# Side-chain swaps in a minibinder against an FeS cluster biogenesis protein

The target, an FeS cluster biogenesis domain-containing protein from Ligilactobacillus (possibly just one domain): MELKVTTKAAQKLSQQMHLKNGDRVKIFTKIYGGIPTVFPSYFLGIVIDNEDKAEKYCQVEGIEFYVTQEDEWILDDYDLKVILNNDEVEYHFVDPNNPDVTSGTSK

The starting 64-residue binder: GPSYKQTLYVDGKIVTLNNSKVPVRNHDAKIVSAEIKDDYVILKVEHKGKVHTIRTPLEEVDLQ

Modelled complex:
């Protein structure tokens, strides 16, 4: 699993969430509402959380975007790419062995 | 968009979780246990033979 957040997506998220330099954004698993995943029963949420332990992360535009060990299982077989498209943040689950197939939604 | 409700019995309370934005056929997480702790509903779910923890903030659920 690799977590990638583009510069433009990070800028948009920073605006929407009112992030400050040094803030940390946790991507976590939910069973209701939020960002759909490749699994019908599970979703992703995002939250400002400066306290939790990152297992996987990337740092973009002064922000750390991360997933904990507790939540990493949802991405075991996929890379998560967070991009800006048509002024909307999109979350793409990318199979590293078949990168032309994506699953995800805009947020 | 359409949503699903998922109702649990946790520590003598009825907890309703709302699934929104995406209609999902067979949208049943395999919940093997649940408890309320520290402003969360702590769910244990089984996925591909392994148990995982999902923490749902209480502010996002309906309680009775």
């Amino acid at each position: 699993m690799e977590l990638k957040v583009t510069t433009k997506a990070a800028q948009k998220l920073s605006q929407q969430m009112h992030l400050k330099n040094g803030d940390r954004v946790k991507i976590f698993t939910k069973i209701y509402g939020g960002i759909p995943t490749v699994f019908p029963s599970y979703f992703l949420g995002i939250v400002i959380d400066n306290e939790d332990k990152a297992e996987k992360y990337c740092q973009v535009e002064g922000i750390e975007f991360y997933v904990t060990q507790e939540d990493e299982w949802i991405l075991d077989d996929y890379d998560l790419k967070v991009i800006l498209n048509n002024d909307e943040v999109e979350y793409h689950f990318v199979d590293p062995n078949n990168p032309d197939v994506t699953s995800g939604t805009s947020k | 968009g359409p949503s699903y409700k998922q109702t649990l019995y946790v520590d003598g309370k009825i907890v309703t979780l709302n699934n929104s934005k995406v209609p999902v056929r067979n949208h049943d997480a395999k919940i093997v246990s649940a408890e309320i702790k520290d402003d969360y509903v702590i769910l244990k779910v089984e996925h591909k033979g392994k148990v995982h923890t999902i923490r749902t903030p209480l502010e996002e659920v309906d309680l009775q």

The site includes the target's Thr29 to Tyr32, an aromatic-rich stretch from Phe39 to Phe43, and Glu70, Trp73 and Asp77. Every structure and binding effect here comes from calculation, with no measurement behind it. Each mutant is made from the best design so far and compared with it. Swapped residues belong to the binder, and the partners they touch belong to the target.

## Asn19Leu + His52Arg

Q: Asn19 grazes the target's Ile31, Tyr32, Gly33 and Phe43, while His52 rests on Trp73. What do leucine and arginine do here?

A: Predicted affinity falls sharply, and no reliable complex emerges. Losing ring-against-ring packing at Trp73 may contribute, though either swap could be responsible.

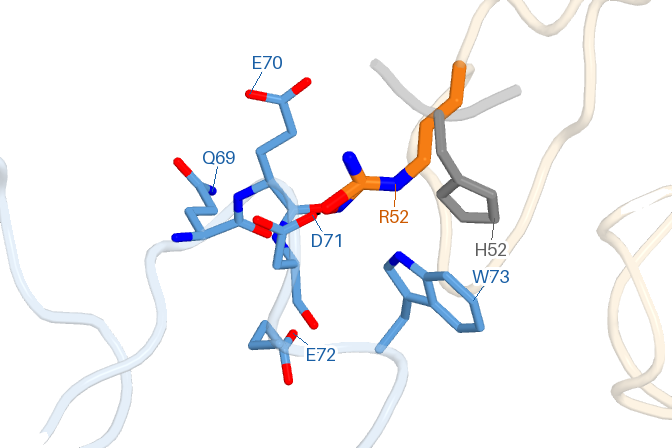
His52Arg near the target's Glu70 and Trp73, with the old side chain gray, the new one orange and target residues blue. Dashes in these pictures mark polar contacts in a single prediction; some don't hold up in repeat predictions, and the text doesn't count them.

## Leu17Ala + Val22Phe + His52Ile + Val61Ile

Q: Leu17 packs against the target's Ile31 and Tyr32, Val22 has no lasting partner, His52 meets Trp73, and Val61 brushes Tyr32. How does this combination fare?

A: It ranks far worse, with no dependable placement. Alanine may leave a hydrophobic gap, and the His52 ring is again missing, but neither effect is isolated.

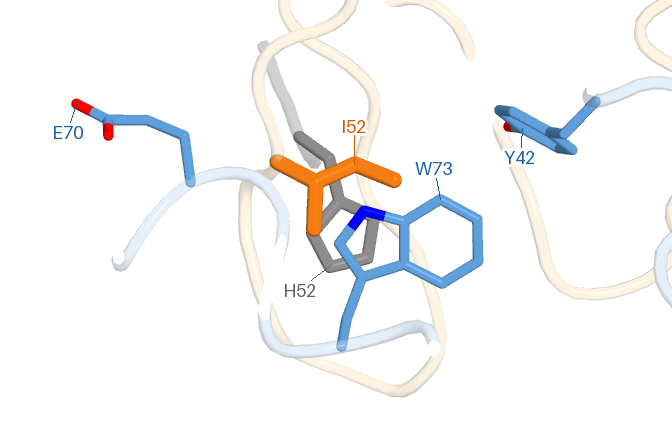
His52Ile beside the target's Tyr42, Glu70 and Trp73.

## Glu46Arg + Ile54Thr

Q: Glu46 skims Tyr42, and Ile54 nestles among the target's Thr29, Lys30, Ile31, Tyr42 and Trp73. What follows from these swaps?

A: The mutant is much less likely to bind, by the model, and its position is uncertain. Small, polar threonine probably suits this greasy patch poorly, although the charge reversal could also matter.

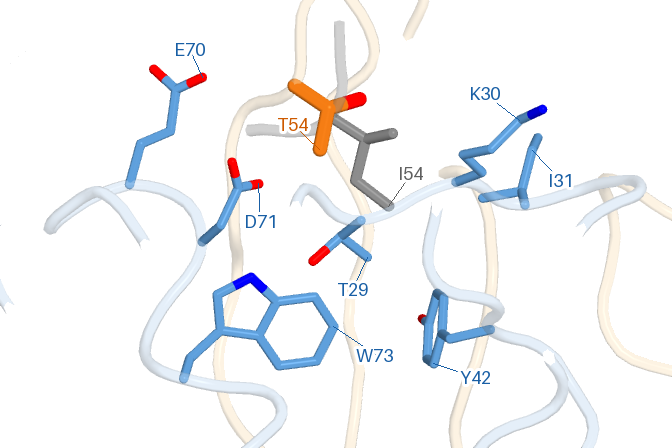
Ile54Thr, overlaid on the earlier pose, near the target's Ile31, Tyr42 and Trp73.

## Val15Leu + Val24Gln + His27Val + Asp28Asn

Q: Neither valine holds a steady contact. His27 packs against Pro40 and Phe43 and hydrogen-bonds to Pro40's backbone, while Asp28 grazes Ser41. Which way does the prediction move?

A: Predicted affinity rises, and all four swaps carry forward. Leu15 reaches the target's Ile31, Val27 lies against Val38 and Phe39, Asn28 brushes Phe39, and Gln24 stays free. The binder's Val45 also gains Trp73. Added hydrophobic packing is a plausible shared explanation.

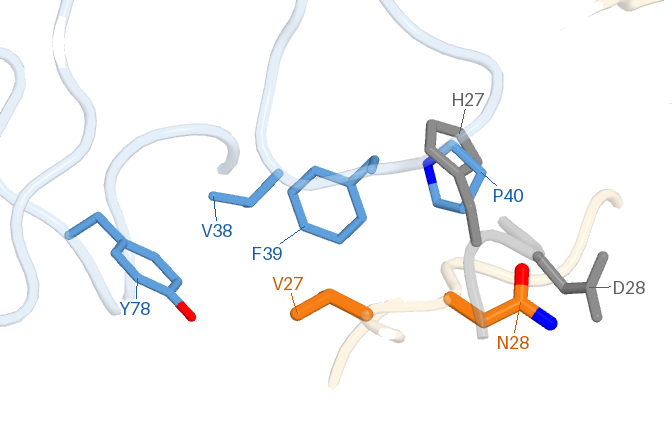
His27Val + Asp28Asn by the target's Val38, Phe39 and Pro40, with the old binder overlaid on the mutant's pose.

## Arg25Met + His47Leu

Q: Arg25 leans on Val38, and His47 on Phe39 and Trp73. What happens when both turn nonpolar?

A: A much weaker binder is expected, with no convincing docked position. Leucine may be a poor substitute for a flat ring among aromatics, or the lost charge may matter.

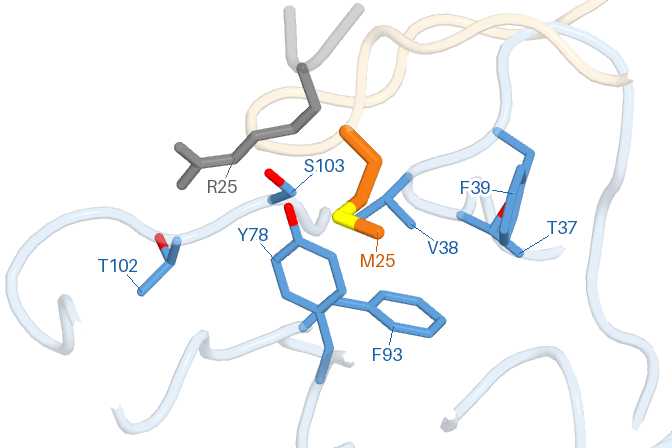
Arg25Met, overlaid on the earlier pose, near the target's Val38, Tyr78 and Phe93.

## Leu15Phe

Q: Leu15 touches the target's Ile31. How does a ring compare?

A: It ranks worse. Phe15 finds no steady partner, and the binder's Thr53 and Arg55 stop packing against Glu70, despite new contacts with Pro36, Pro40 and Ser41 elsewhere. The rigid ring probably fits less well than leucine.

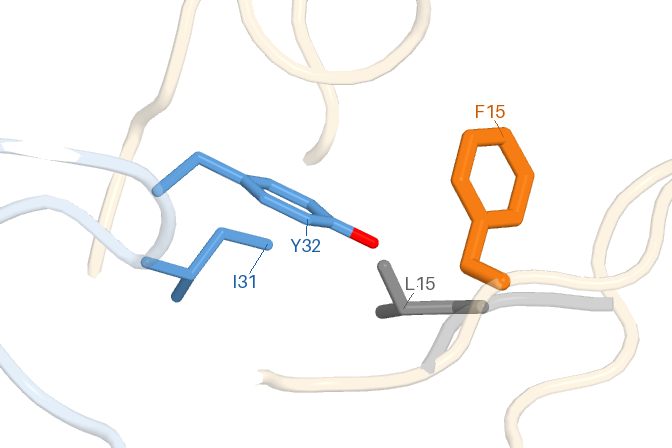
Leu15Phe with the target's Ile31 and Tyr32.

## Val27Ile

Q: Val27 sits against Val38 and Phe39. What does one more carbon do?

A: Predicted affinity hardly changes, so valine stays. The binder shifts, bringing Ile27 to the target's Ile31 and Tyr32. Its Asn28 gains a hydrogen bond to Ser41, but some Trp73 packing and the salt bridge to the target's Lys30 disappear. Gains and losses seem to cancel.

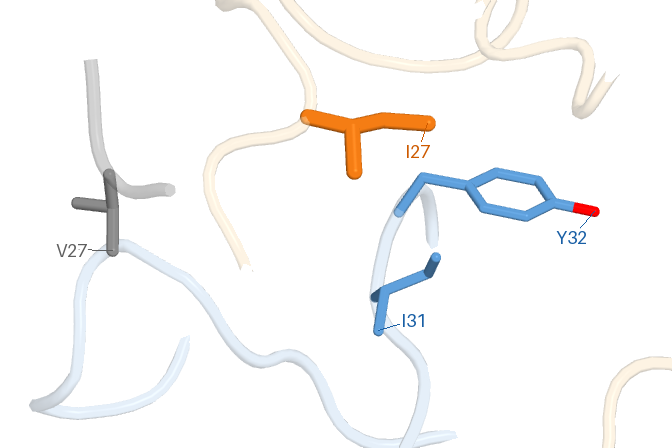
Val27Ile by the target's Ile31 and Tyr32, with the old binder overlaid on the mutant's pose.

## Leu15Asp

Q: What if an acid replaces the leucine resting on the target's Ile31?

A: The mutant scores far below the best design so far and cannot be placed reliably. A charged carboxylate is probably costly beside this hydrophobic partner.

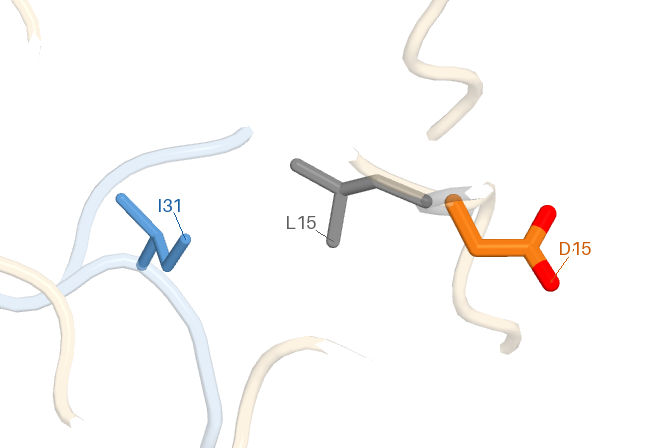
Leu15Asp, overlaid on the earlier pose, beside the target's Ile31.

## Asn19Phe + Lys21Asp + Val27Phe + Ile54Leu

Q: Asn19 now touches Pro40, Lys21 has no regular partner, Val27 meets Val38 and Phe39, and Ile54 fills its patch by Tyr42 and Trp73. How do these replacements rank?

A: Far worse, with no trustworthy complex. The added rings may crowd the loop, or leucine's different branching may misfit the patch.

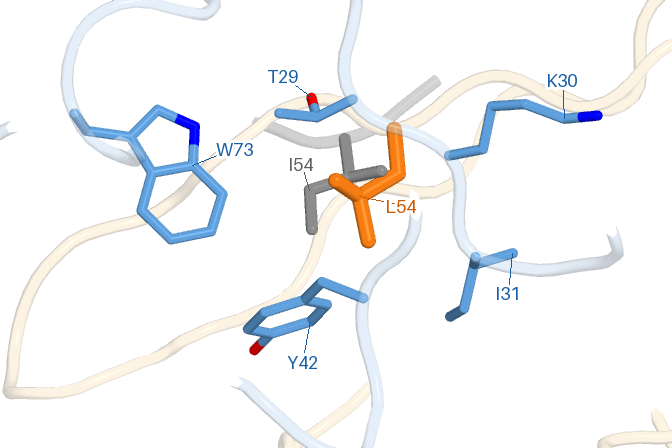
Ile54Leu among the target's Thr29, Lys30, Ile31, Tyr42 and Trp73.

## Asn18Asp + Arg25Leu

Q: Asn18 just reaches Phe43, and Arg25 packs against Val38. What comes of making the loop more negative?

A: Predicted affinity drops steeply, and the docking becomes uncertain. The target is acidic overall, so the charge shift may be unfavorable.

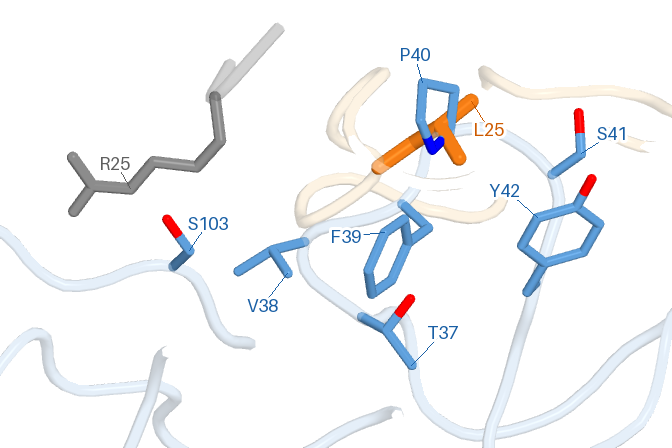
Arg25Leu, overlaid on the earlier pose, near the target's Val38, Phe39 and Pro40.

## Asn26Gly + Ile31Val

Q: Asn26 has no stable contact, and the binder's Ile31 grazes Tyr42. What does trimming both do?

A: The mutant is expected to be a stronger binder, and both swaps are kept. Gly26 forms a backbone-to-backbone hydrogen bond with Val38, while Val31 still only grazes Tyr42. The binder's Leu15 gains Tyr32 and its Gln24 and Asn28 gain Pro40, though Ala29 stops packing on Tyr42. Glycine's flexibility may let the loop settle closer, but it is not tested alone.

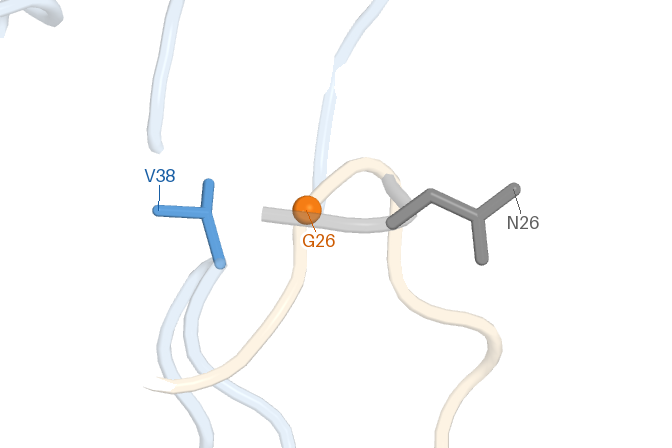
Asn26Gly next to the target's Val38.

## Asn18Arg

Q: Asn18 now makes a backbone hydrogen bond to Ser41. How does a long, positive side chain fare?

A: Predicted affinity rises greatly, and arginine carries forward. Arg18 packs against Tyr32. The binder's Leu17 gains Ser41 and its Val61 gains the target's Ile31, which Leu15 and Ile54 release, while Asn28 leaves Pro40. Arginine often lies well against aromatic rings, and its charge may suit this acidic target.

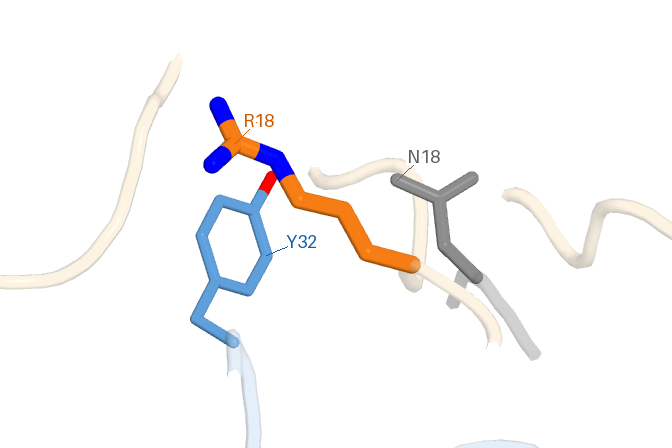
Asn18Arg with the target's Tyr32.

## Glu60Asp

Q: Glu60 forms a salt bridge with the target's Lys30. What does a shorter acid change?

A: The mutant ranks about level, and glutamate stays. Asp60 loses the bridge and merely brushes Tyr32, suggesting that this charge pair contributes little.

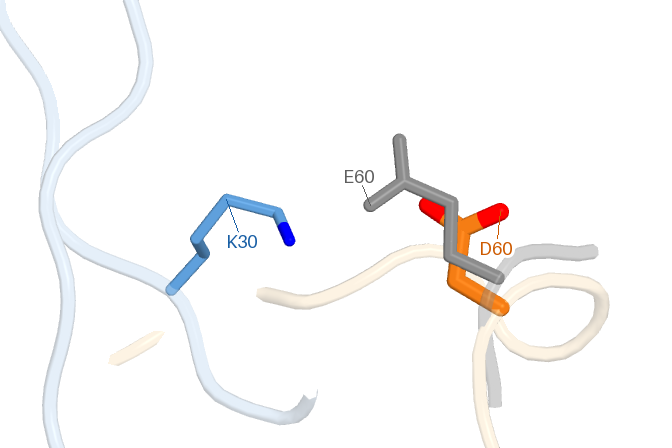
Glu60Asp with the target's Lys30.

## Leu15Ile + Lys30Arg

Q: Leu15 now packs against Tyr32, and the binder's Lys30 skims Tyr42. What do two conservative swaps do?

A: By the model, binding becomes far less likely, with no settled pose. Isoleucine branches nearer the backbone and may fit poorly, but the contacts do not explain so large a drop.

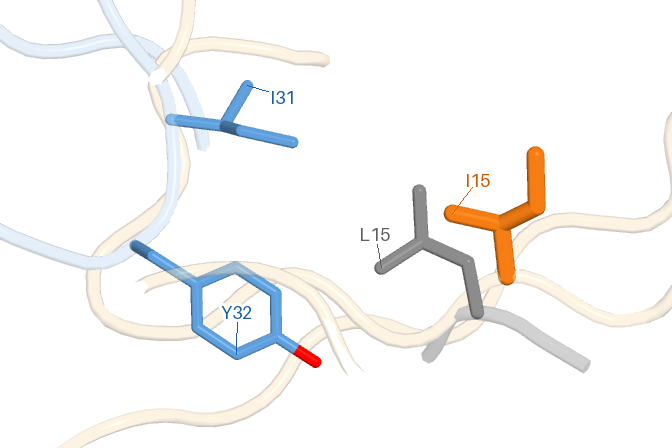
Leu15Ile, overlaid on the earlier pose, near the target's Ile31 and Tyr32.

## Arg25Ile + Asn28Ile + Leu43Val + Thr56Val

Q: Arg25 now touches Tyr78 and Thr105 and hydrogen-bonds to Phe93's backbone. Asn28 hydrogen-bonds to Ser41, Leu43 grazes the target's Ile31 and Tyr42, and Thr56 hydrogen-bonds to that Ile31's backbone. How do branched nonpolar replacements fare?

A: They score far below the best design so far, without a credible complex. None can form side-chain hydrogen bonds, a likely part of the cost.

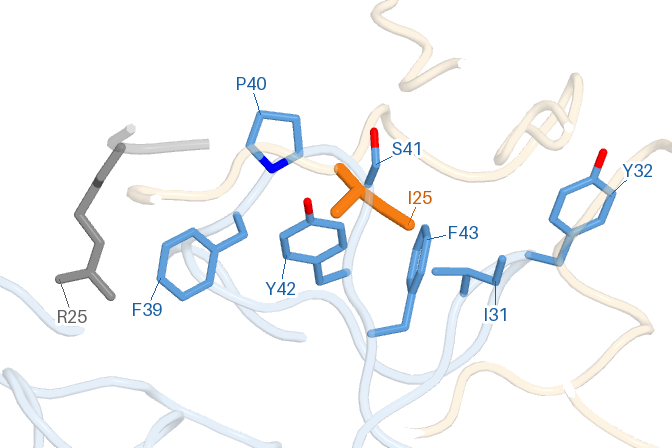
Arg25Ile, overlaid on the earlier pose, with the target's Phe39 to Phe43.

## Val27Met + Ala29Ile + Thr53Val + Thr56Tyr

Q: Val27 brushes Phe39 and Pro40, Ala29 makes a backbone hydrogen bond to Tyr42, Thr53 touches Glu70, and Thr56 holds the target's Ile31. What follows from this mostly bulkier set?

A: The mutant is expected to be much weaker, and its placement is unresolved. Bulk at 29 or 56 could obstruct close backbone contacts.

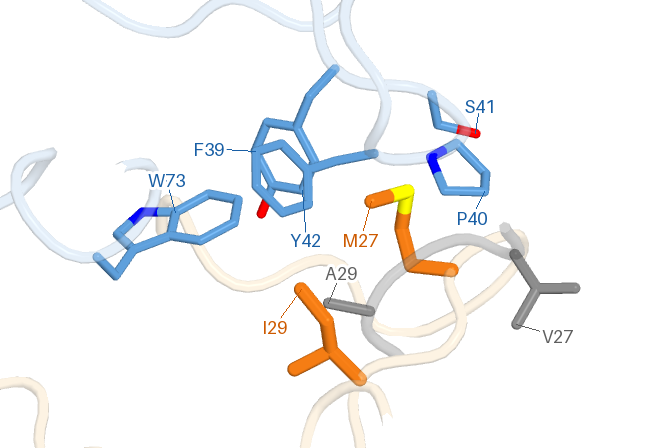
Ala29Ile + Val27Met near the target's Phe39, Pro40 and Tyr42.

## Gly26Lys + Thr56Ile

Q: Gly26 pairs with Val38's backbone, and Thr56 with that of the target's Ile31. What do lysine and isoleucine do?

A: Predicted affinity falls a long way, leaving no reliable pose. Lysine may restrict the loop and isoleucine lacks threonine's hydroxyl, so either bond could suffer.

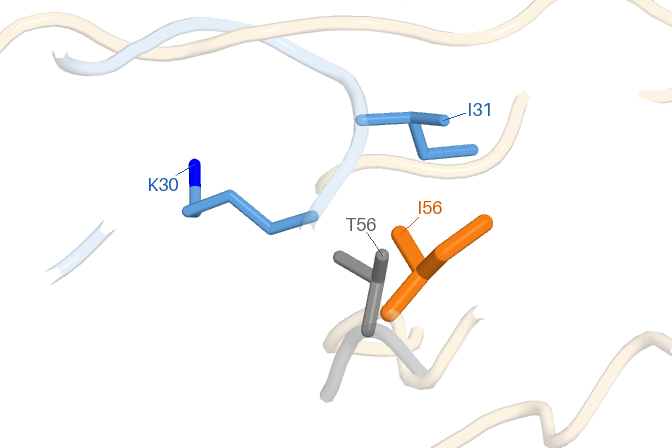
Thr56Ile, overlaid on the earlier pose, beside the target's Lys30 and Ile31.

## Pro2His + Leu17Tyr + Ala29Glu + Glu60Asp

Q: Pro2 has no steady partner, Leu17 packs against the target's Ile31 and Ser41, Ala29 bonds to Tyr42, and Glu60 pairs with the target's Lys30. Where does this mutant land?

A: It ranks far worse. Tyr17 adds Tyr32, Glu29 hydrogen-bonds to Ser41, Asp60 keeps the salt bridge, and His2 stays free. However, the binder's Leu15 and Thr16 lose Tyr32, and its Val22 loses Pro36. The larger side chains at 17 and 29 may displace their neighbors.

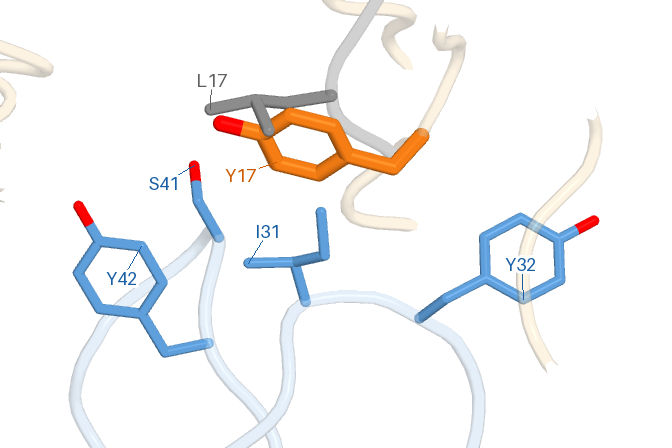
Leu17Tyr among the target's Ile31, Tyr32, Ser41 and Tyr42.

## What this target wants

The best design overall carries Val15Leu + Asn18Arg + Val24Gln + Asn26Gly + His27Val + Asp28Asn + Ile31Val. It ranks far better than the start, with a confidently predicted interface.

Its sequence: GPSYKQTLYVDGKILTLRNSKVPQRGVNAKVVSAEIKDDYVILKVEHKGKVHTIRTPLEEVDLQ

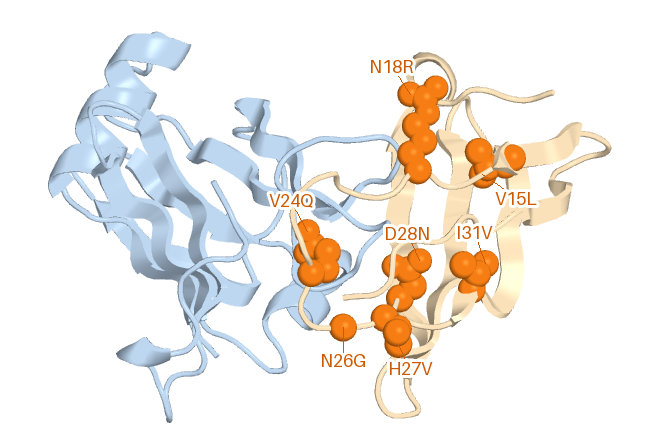
The final complex, target pale blue and binder pale orange, with side chains that differ from the start as orange spheres.

Around the target's Ile31 and Tyr32, the predictions favor leucine at binder positions 15 and 17 and arginine at 18, the clearest single gain. Along the target's Val38 to Tyr42, they favor a close-fitting binder loop with small Gly26 and Ala29, valine or isoleucine at 27, and hydrogen-bonding Asn19 and Asn28, with Arg25 reaching Tyr78 and Phe93.

The binder's His47, His52 and Ile54 cover the target's Trp73, and its Thr56 bonds to the backbone of the target's Ile31. Binder residues Lys48 and Arg55 pair with Asp77 and Glu70, while position 60 accepts either acid.

The predictions disfavor phenylalanine or aspartate at 15. They also caution against bulk at 26 and 29, nonpolar replacements for Asn19, Arg25 or Thr56, and changes to His47, His52 or Ile54, though that evidence comes only from combined swaps.